Designing a nanobody against a Frankia DUF1918 protein

A phenylalanine on one strand marks the site considered here, on a DUF1918 domain-containing protein from Frankia. Around it lie strands and loops bearing aromatic rings, prolines and arginines. The binder is a nanobody of 124 residues, numbered sequentially along the chain rather than by an antibody scheme. All structures and changes in binding come from computation, not experiment.

The target, possibly one domain of the full protein: MRAHPGDTLVVHRHTTRQPDRLGEIFEVRSVAGDPPFAVRWSGTGHVSFVYPGPDAEIRHRDEEACGGAG

The starting nanobody: EVQLVESGGGLVQPGGSLRLSCAASGRTSSDYIMGWYRQAPGKGRELVAGILWDGSLRGYADSVKGRFTISRDNAKNTLYLQMNSLRPEDTAVYYCAFIDLSKYGYYELEPNYWGQGTLVTVSS

Predicted complex (target, then binder):
Amino acid sequence: MRAHPGDTLVVHRHTTRQPDRLGEIFEVRSVAGDPPFAVRWSGTGHVSFVYPGPDAEIRHRDEEACGGAG
Amino acid sequence: EVQLVESGGGLVQPGGSLRLSCAASGRTSSDYIMGWYRQAPGKGRELVAGILWDGSLRGYADSVKGRFTISRDNAKNTLYLQMNSLRPEDTAVYYCAFIDLSKYGYYELEPNYWGQGTLVTVSS
Repeated sequence: MRAHPGDTLVVHRHTTRQPDRLGEIFEVRSVAGDPPFAVRWSGTGHVSFVYPGPDAEIRHRDEEACGGAG
Repeated sequence: EVQLVESGGGLVQPGGSLRLSCAASGRTSSDYIMGWYRQAPGKGRELVAGILWDGSLRGYADSVKGRFTISRDNAKNTLYLQMNSLRPEDTAVYYCAFIDLSKYGYYELEPNYWGQGTLVTVSS
């Protein structure tokens, strides 16, 4: 899973009452954009490093999520 | 196991600067993140800055971006945090942290090892 600064990390939740968790990927490894990512989470505003799991997808800033482009 | 020893905390006036150091020792993996977390009184511990072992990834909390700089000295196995333009809200205990990327992490990465913390007080 690869990302660029400005992309959105979307983490899907398994309950109908919890919306997807969204974060901005604001730093990535310099060349390939491989995990881990630096993420600023919406709502809380806190920053963490993230290695995305199977419940996550990346949406490019100017396009649909790139997971389908595989 | 990894041992982390912080130093460099203290009392400083607003607008001042401090440099924190964290000496790492013990057996380390070749793939890791080191970082600084802080905990203000009555609040949770939050990430301030982190750096990947090869320097290819750095992350900063928005509240410190442009004022704090994280760096590493590979020869000394030492992590630094240069804190400039300090403000009273930066007052906290600062913890050095080590995230071992050779251990599988699923979602948000959490430190495997912590230092004991160093107090930074910003007050006039």

At the outset, the binder's CDR3 runs along the target's Phe49 to Tyr51, its CDR2 reaches from Phe49 to Arg29, and its framework Asp62 pairs with target Arg40. Each candidate is built on the parent sequence, the best design so far, and every replacement is in the binder.

1. The first candidate has threonine in place of Leu57, a CDR2 residue resting against the target's Glu27, Val28, Pro36 and Phe49. Judged against the parent sequence, its predicted hold on the target is far looser. No reliable pose emerges, but a shorter, more polar side chain probably cannot cover this largely nonpolar patch.

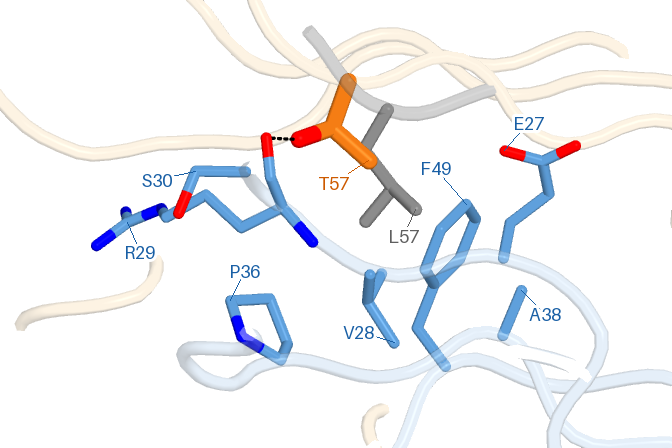
Threonine in place of Leu57 near target Val28, Pro36 and Phe49, with the old side chain gray, the new one orange and target residues blue. These views use one predicted model apiece and draw its polar contacts as dashes; only those that persist from model to model count as bonds in the text.

2. This candidate has phenylalanine in place of the same Leu57, and aspartate in place of Glu110, a CDR3 residue with no lasting target contact. The predicted verdict is an impaired binder. Its position on the target is uncertain, and this result alone cannot divide the blame between the replacements.

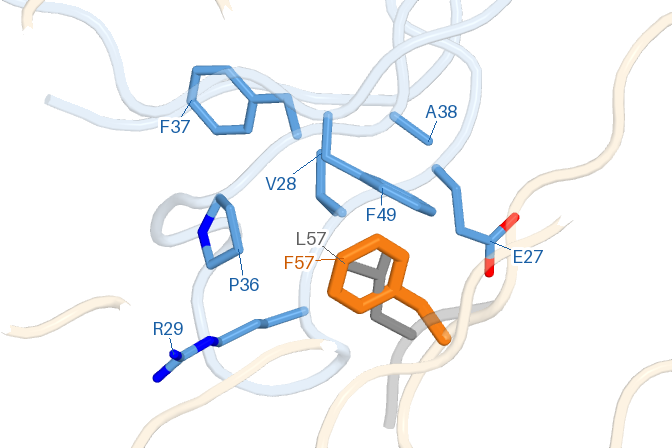
Phenylalanine in place of Leu57, with target Glu27, Pro36 and Phe49.

3. Alanine goes in place of Ser56, which grazes the target's Val28, Arg29 and Ser30, and glycine in place of Leu109. That CDR3 leucine lies against target Pro36, Phe49, Val50 and Tyr51, and its backbone hydrogen-bonds to that of Phe49. The complex is predicted to be less tight than the parent's, and has no dependable pose. Losing the leucine's nonpolar surface is a plausible cause, though it is not tested alone.

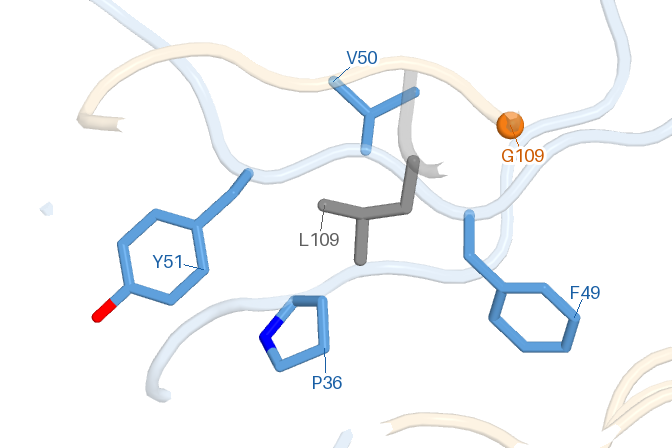
Glycine in place of Leu109, with target Pro36, Phe49, Val50 and Tyr51.

4. Here isoleucine stands in place of Ser56, at the CDR2 edge beside the target's Arg29 loop. With this replacement, recognition of the target is expected to deteriorate. The isoleucine only brushes Arg29, although binder Leu57 now leans on that arginine. A branched hydrocarbon seems to gain too little at this polar edge to justify losing the hydroxyl.

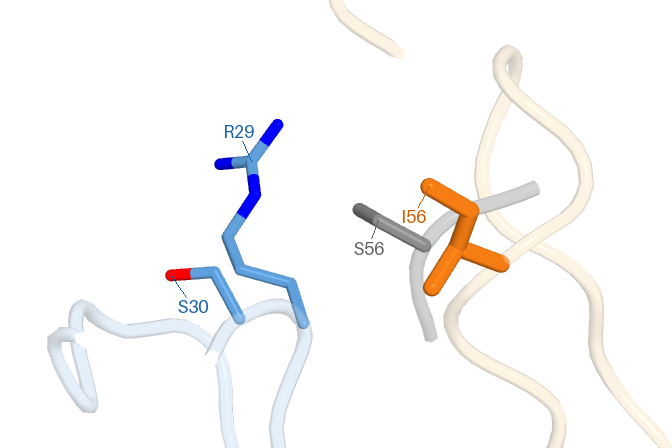
Isoleucine in place of Ser56, with target Arg29 and Ser30.

5. Phenylalanine in place of Leu57 now appears alone, on the patch formed by target Glu27, Val28, Pro36 and Phe49. Predicted binding is weaker than for the parent sequence. The ring reaches target Arg29, Phe37 and Ala38 but leaves Pro36, while binder Asp31 gains a salt bridge to Arg29. Wider contact need not mean better fit: with threonine also disfavored, the patch appears to suit leucine's size and shape.

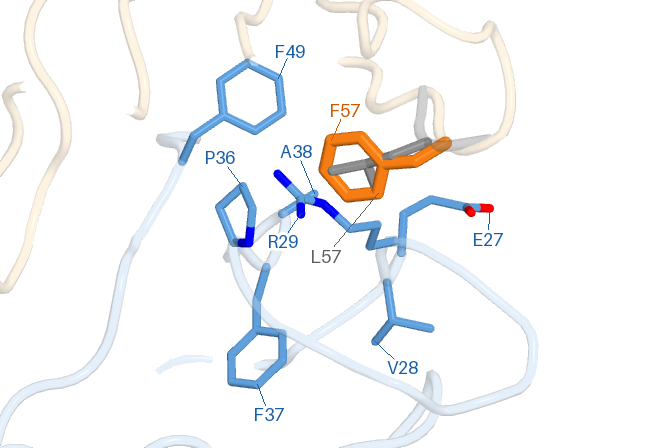
Phenylalanine in place of Leu57, with target Arg29, Pro36, Phe37, Ala38 and Phe49.

6. This candidate has phenylalanine in place of Gly50, threonine in place of Ser56, proline in place of Gly59 and glycine in place of Leu109. Both original CDR2 glycines skim the target's Phe49, Gly59 also nearing Phe26 and Ala38; Ser56 borders Arg29, and Leu109 covers Phe49 to Tyr51. Modelled binding drops, and no pose can be trusted. Crowding in CDR2 or the missing leucine could each be responsible.

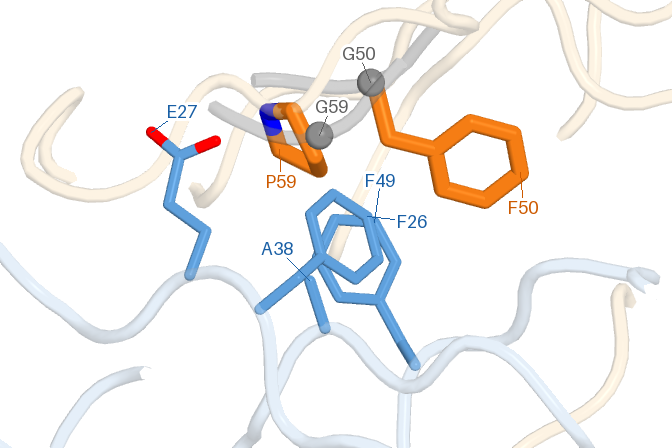
Proline in place of Gly59 and phenylalanine in place of Gly50, with target Phe26, Ala38 and Phe49.

7. Isoleucine in place of Ser56, beside target Arg29, is paired with asparagine in place of Leu101, a CDR3 residue lying on target Pro36. Against the parent sequence, the predicted hold is far looser, and the pose is unresolved. Since the isoleucine alone costs less, the asparagine probably adds to the damage by putting a polar amide against the proline ring.

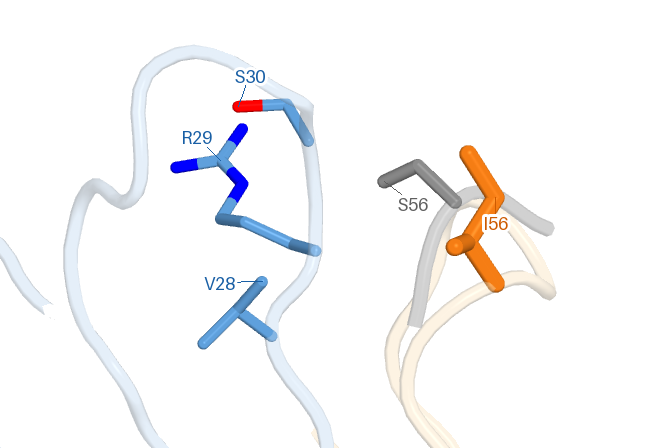
Isoleucine in place of Ser56, with target Val28, Arg29 and Ser30.

8. Glycine goes in place of Tyr107 in CDR3. The tyrosine touches the target's Val11, hydrogen-bonds to Arg21 and makes a backbone hydrogen bond with Tyr51. The computed verdict is an improved binder, and this becomes the parent sequence. Only the backbone bond remains, so the contacts do not explain the gain. Perhaps glycine lets the loop settle against the target with less strain.

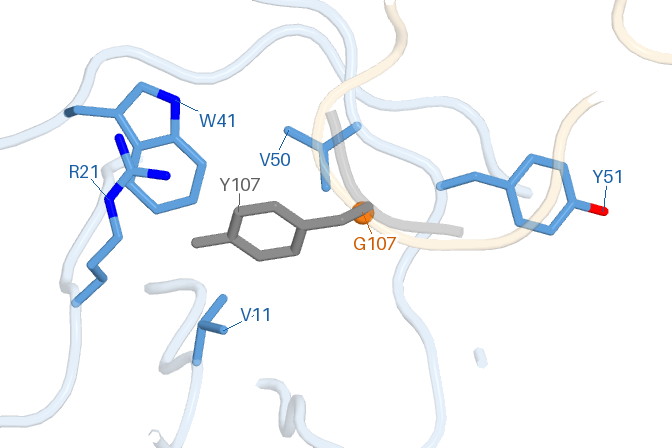
Glycine in place of Tyr107, with target Val11, Arg21 and Tyr51.

9. This candidate has glycine in place of Ser56, serine in place of Arg58, glutamate in place of Leu101 and aspartate in place of Gly105. In the parent, Ser56 rests on target Arg29 and Leu101 on Pro36, while Arg58 skims Glu27 and Phe49, and Gly105 skims Tyr51. The complex is predicted to hold less tightly. Glu101 trades Pro36 for packing and a hydrogen bond with Tyr51, the other new residues make only glancing contact, and binder Asp62 no longer packs against target Arg40. Reduced packing may outweigh the new bond, but no replacement can be singled out.

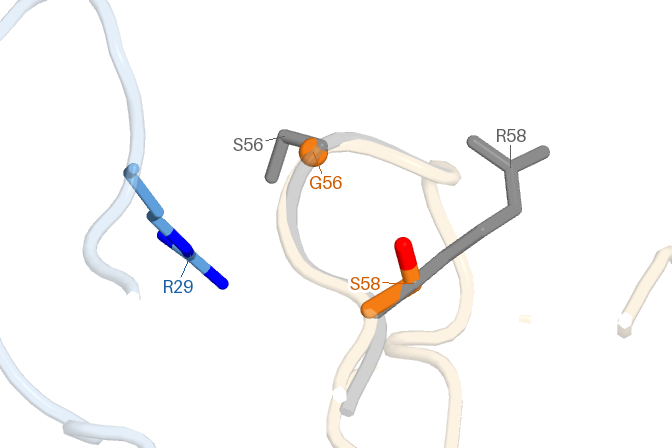
Glycine in place of Ser56 and serine in place of Arg58, with target Arg29.

10. Isoleucine goes in place of both Trp53, which grazes target Arg29 from CDR2, and Gly107, the backbone partner of target Tyr51. Should both be made, recognition is predicted to deteriorate. Ile53 finds no stable contact; Ile107 keeps the backbone bond, but neighboring Tyr106 loses its packing on Tyr51. This fits the idea that bulk at 107 hinders the loop, though Ile53 may contribute.

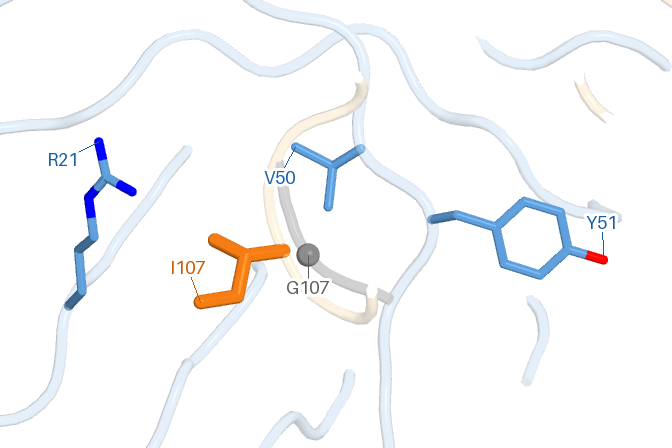
Isoleucine in place of Gly107, with target Arg21, Val50 and Tyr51.

11. Here histidine stands in place of Trp53, alanine in place of Gly59, proline in place of Gly105 and leucine in place of Tyr106. The first three original residues lightly touch the target, at Arg29, at Phe26 and Phe49, and at Tyr51 respectively, while Tyr106 lies along Tyr51 to Pro54. Predicted binding is stronger, and all four pass into the parent sequence. Ala59 now nestles against target Phe26, Glu27 and Phe49. His53 has no lasting contact, Pro105 still skims Tyr51, and Leu106 keeps only Gly53. Binder Ile33 also gains target Pro36, and Ser56 hydrogen-bonds to Arg29 and, through its backbone, to Ser30. The alanine may fill a small gap and the proline may stiffen CDR3, but the credit belongs to the set.

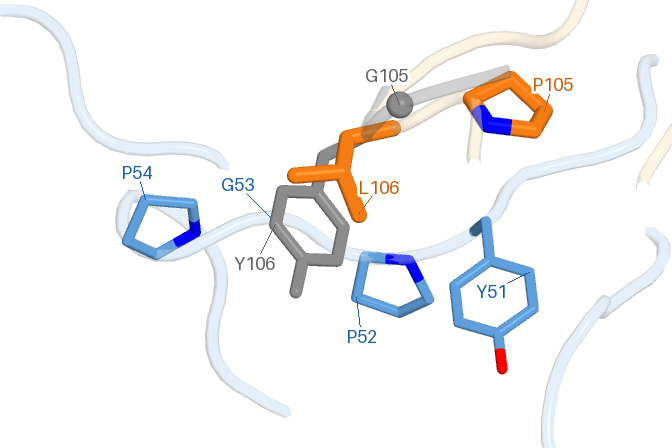
Leucine in place of Tyr106 and proline in place of Gly105, with target Tyr51 to Pro54.

12. Glycine returns in place of Ala59, which sits on target Phe26, Glu27 and Phe49, and proline goes in place of Leu106, which sits on Gly53. Binding drops in the model. Pro106 keeps its contact, but Gly59 only skims the aromatic rings, and the binder loses the Ile33 contact with Pro36 and the Ser56 backbone bond to Ser30. This supports a useful methyl group at 59 without clearing the proline.

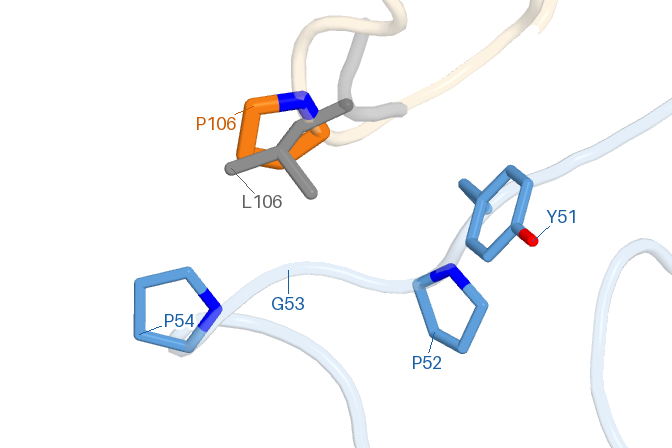
Proline in place of Leu106, with target Tyr51 to Pro54.

13. Leucine goes in place of Gly50, which just reaches the target's Phe49. Compared with the parent sequence, the predicted hold is looser. Leu50 packs against target Ser48 and Phe49, and binder Leu52, Leu57 and Leu109 gain contacts. However, binder Leu47 loses Phe49, Ile33 loses Pro36, and Ser56 loses its hydrogen bond to Arg29. The added bulk seems to displace neighbors that already fit.

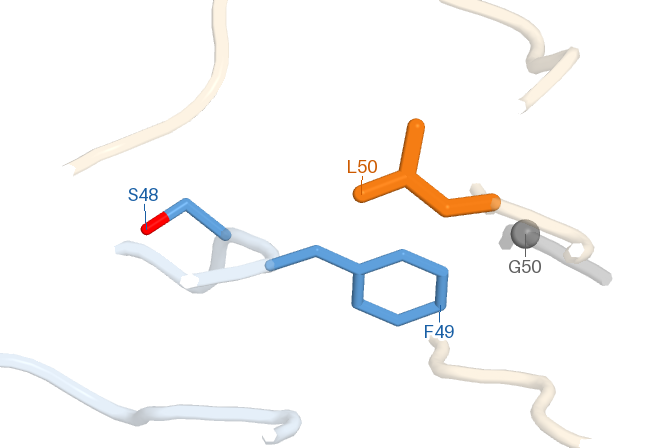
Leucine in place of Gly50, with target Ser48 and Phe49.

14. Aspartate goes in place of both Leu106, on target Gly53, and Glu108, a CDR3 residue that forms a salt bridge with target Arg21 and hydrogen bonds with His46 and Ser48. The predicted verdict is an impaired binder. Asp108 keeps the salt bridge and the Ser48 bond and touches Trp41, but loses His46. Asp106 stays on Gly53, and binder Leu101 regains Pro36. The shorter acid may not span the polar cluster, although the new charge at 106 could also cost something.

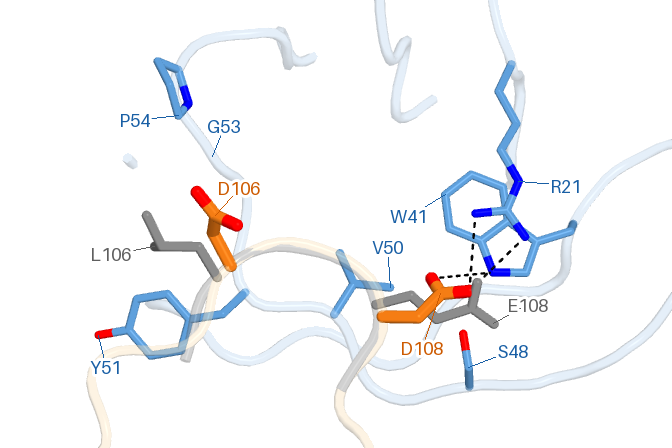
Aspartate in place of Glu108 and Leu106, with target Arg21, Trp41, Ser48 and Gly53.

15. Tyrosine goes in place of Gly50, again beside target Phe49. The complex is predicted to be far less tight than the parent's. The ring packs on Phe49, and binder Asp31 and Leu101 pick up target Arg29 and Pro36. Yet Asp54 and Ser56 lose their polar bonds to Arg29, and Ile33 loses Pro36. As with leucine, there appears to be too little room, and the larger side chain costs more.

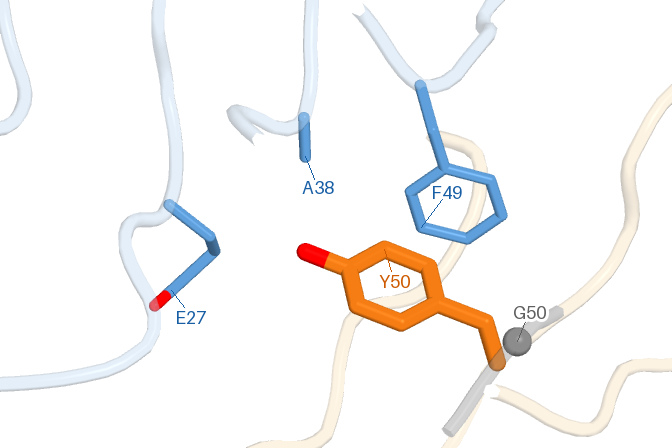
Tyrosine in place of Gly50, with target Glu27, Ala38 and Phe49.

16. This candidate has isoleucine in place of Thr28 in CDR1 and histidine in place of Tyr104 in CDR3; neither original residue keeps contact with the target. With both made, recognition is expected to improve, and both are kept. The new residues also stay clear of the target. Binder Ser56 exchanges its hydrogen bonds for packing on target Arg29, and Ile33 leaves Pro36, so those interactions seem dispensable. The contacts do not account for the gain.

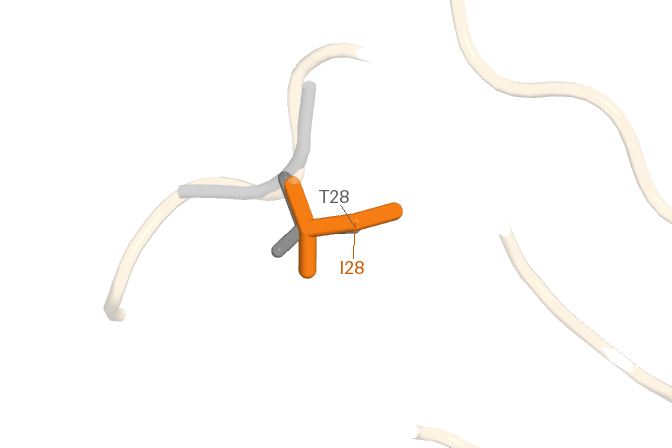
Isoleucine in place of Thr28, with no target residue near enough to be drawn.

Candidate 16 is the best overall, carrying Ile28, His53, Ala59, His104, Pro105, Leu106 and Gly107. It is predicted to bind far better than the starting design, with moderate confidence in the modelled interface.

Its sequence: EVQLVESGGGLVQPGGSLRLSCAASGRISSDYIMGWYRQAPGKGRELVAGILHDGSLRAYADSVKGRFTISRDNAKNTLYLQMNSLRPEDTAVYYCAFIDLSKHPLGELEPNYWGQGTLVTVSS

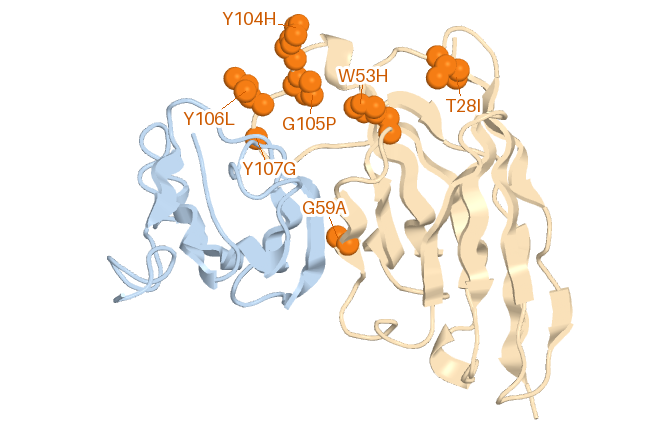
The whole final complex, with the target pale blue, the binder pale orange and side chains that differ from the start as orange spheres.

The predictions favor a close nonpolar fit around the target's Phe49, supplied by binder Ile33, Leu47, Leu57, Ala59 and Leu109. Leucine is preferred at 57 over threonine or phenylalanine, glycine at 50, and probably alanine at 59. They also favor a CDR3 whose backbone bonds to target Phe49 and Tyr51, with leucine at 109 and glycine at 107.

Around this core, the favored design meets the target's arginines with acids: Glu108 at Arg21, long enough to reach His46 as well, Asp54 at Arg29 and Asp62 at Arg40. The last two are never varied, and binder Lys65 remains an untested like charge near Arg40. The predictions argue against bulk at 50 or 107, isoleucine at 56 and, more tentatively, polar residues at 101 or a shorter acid at 108.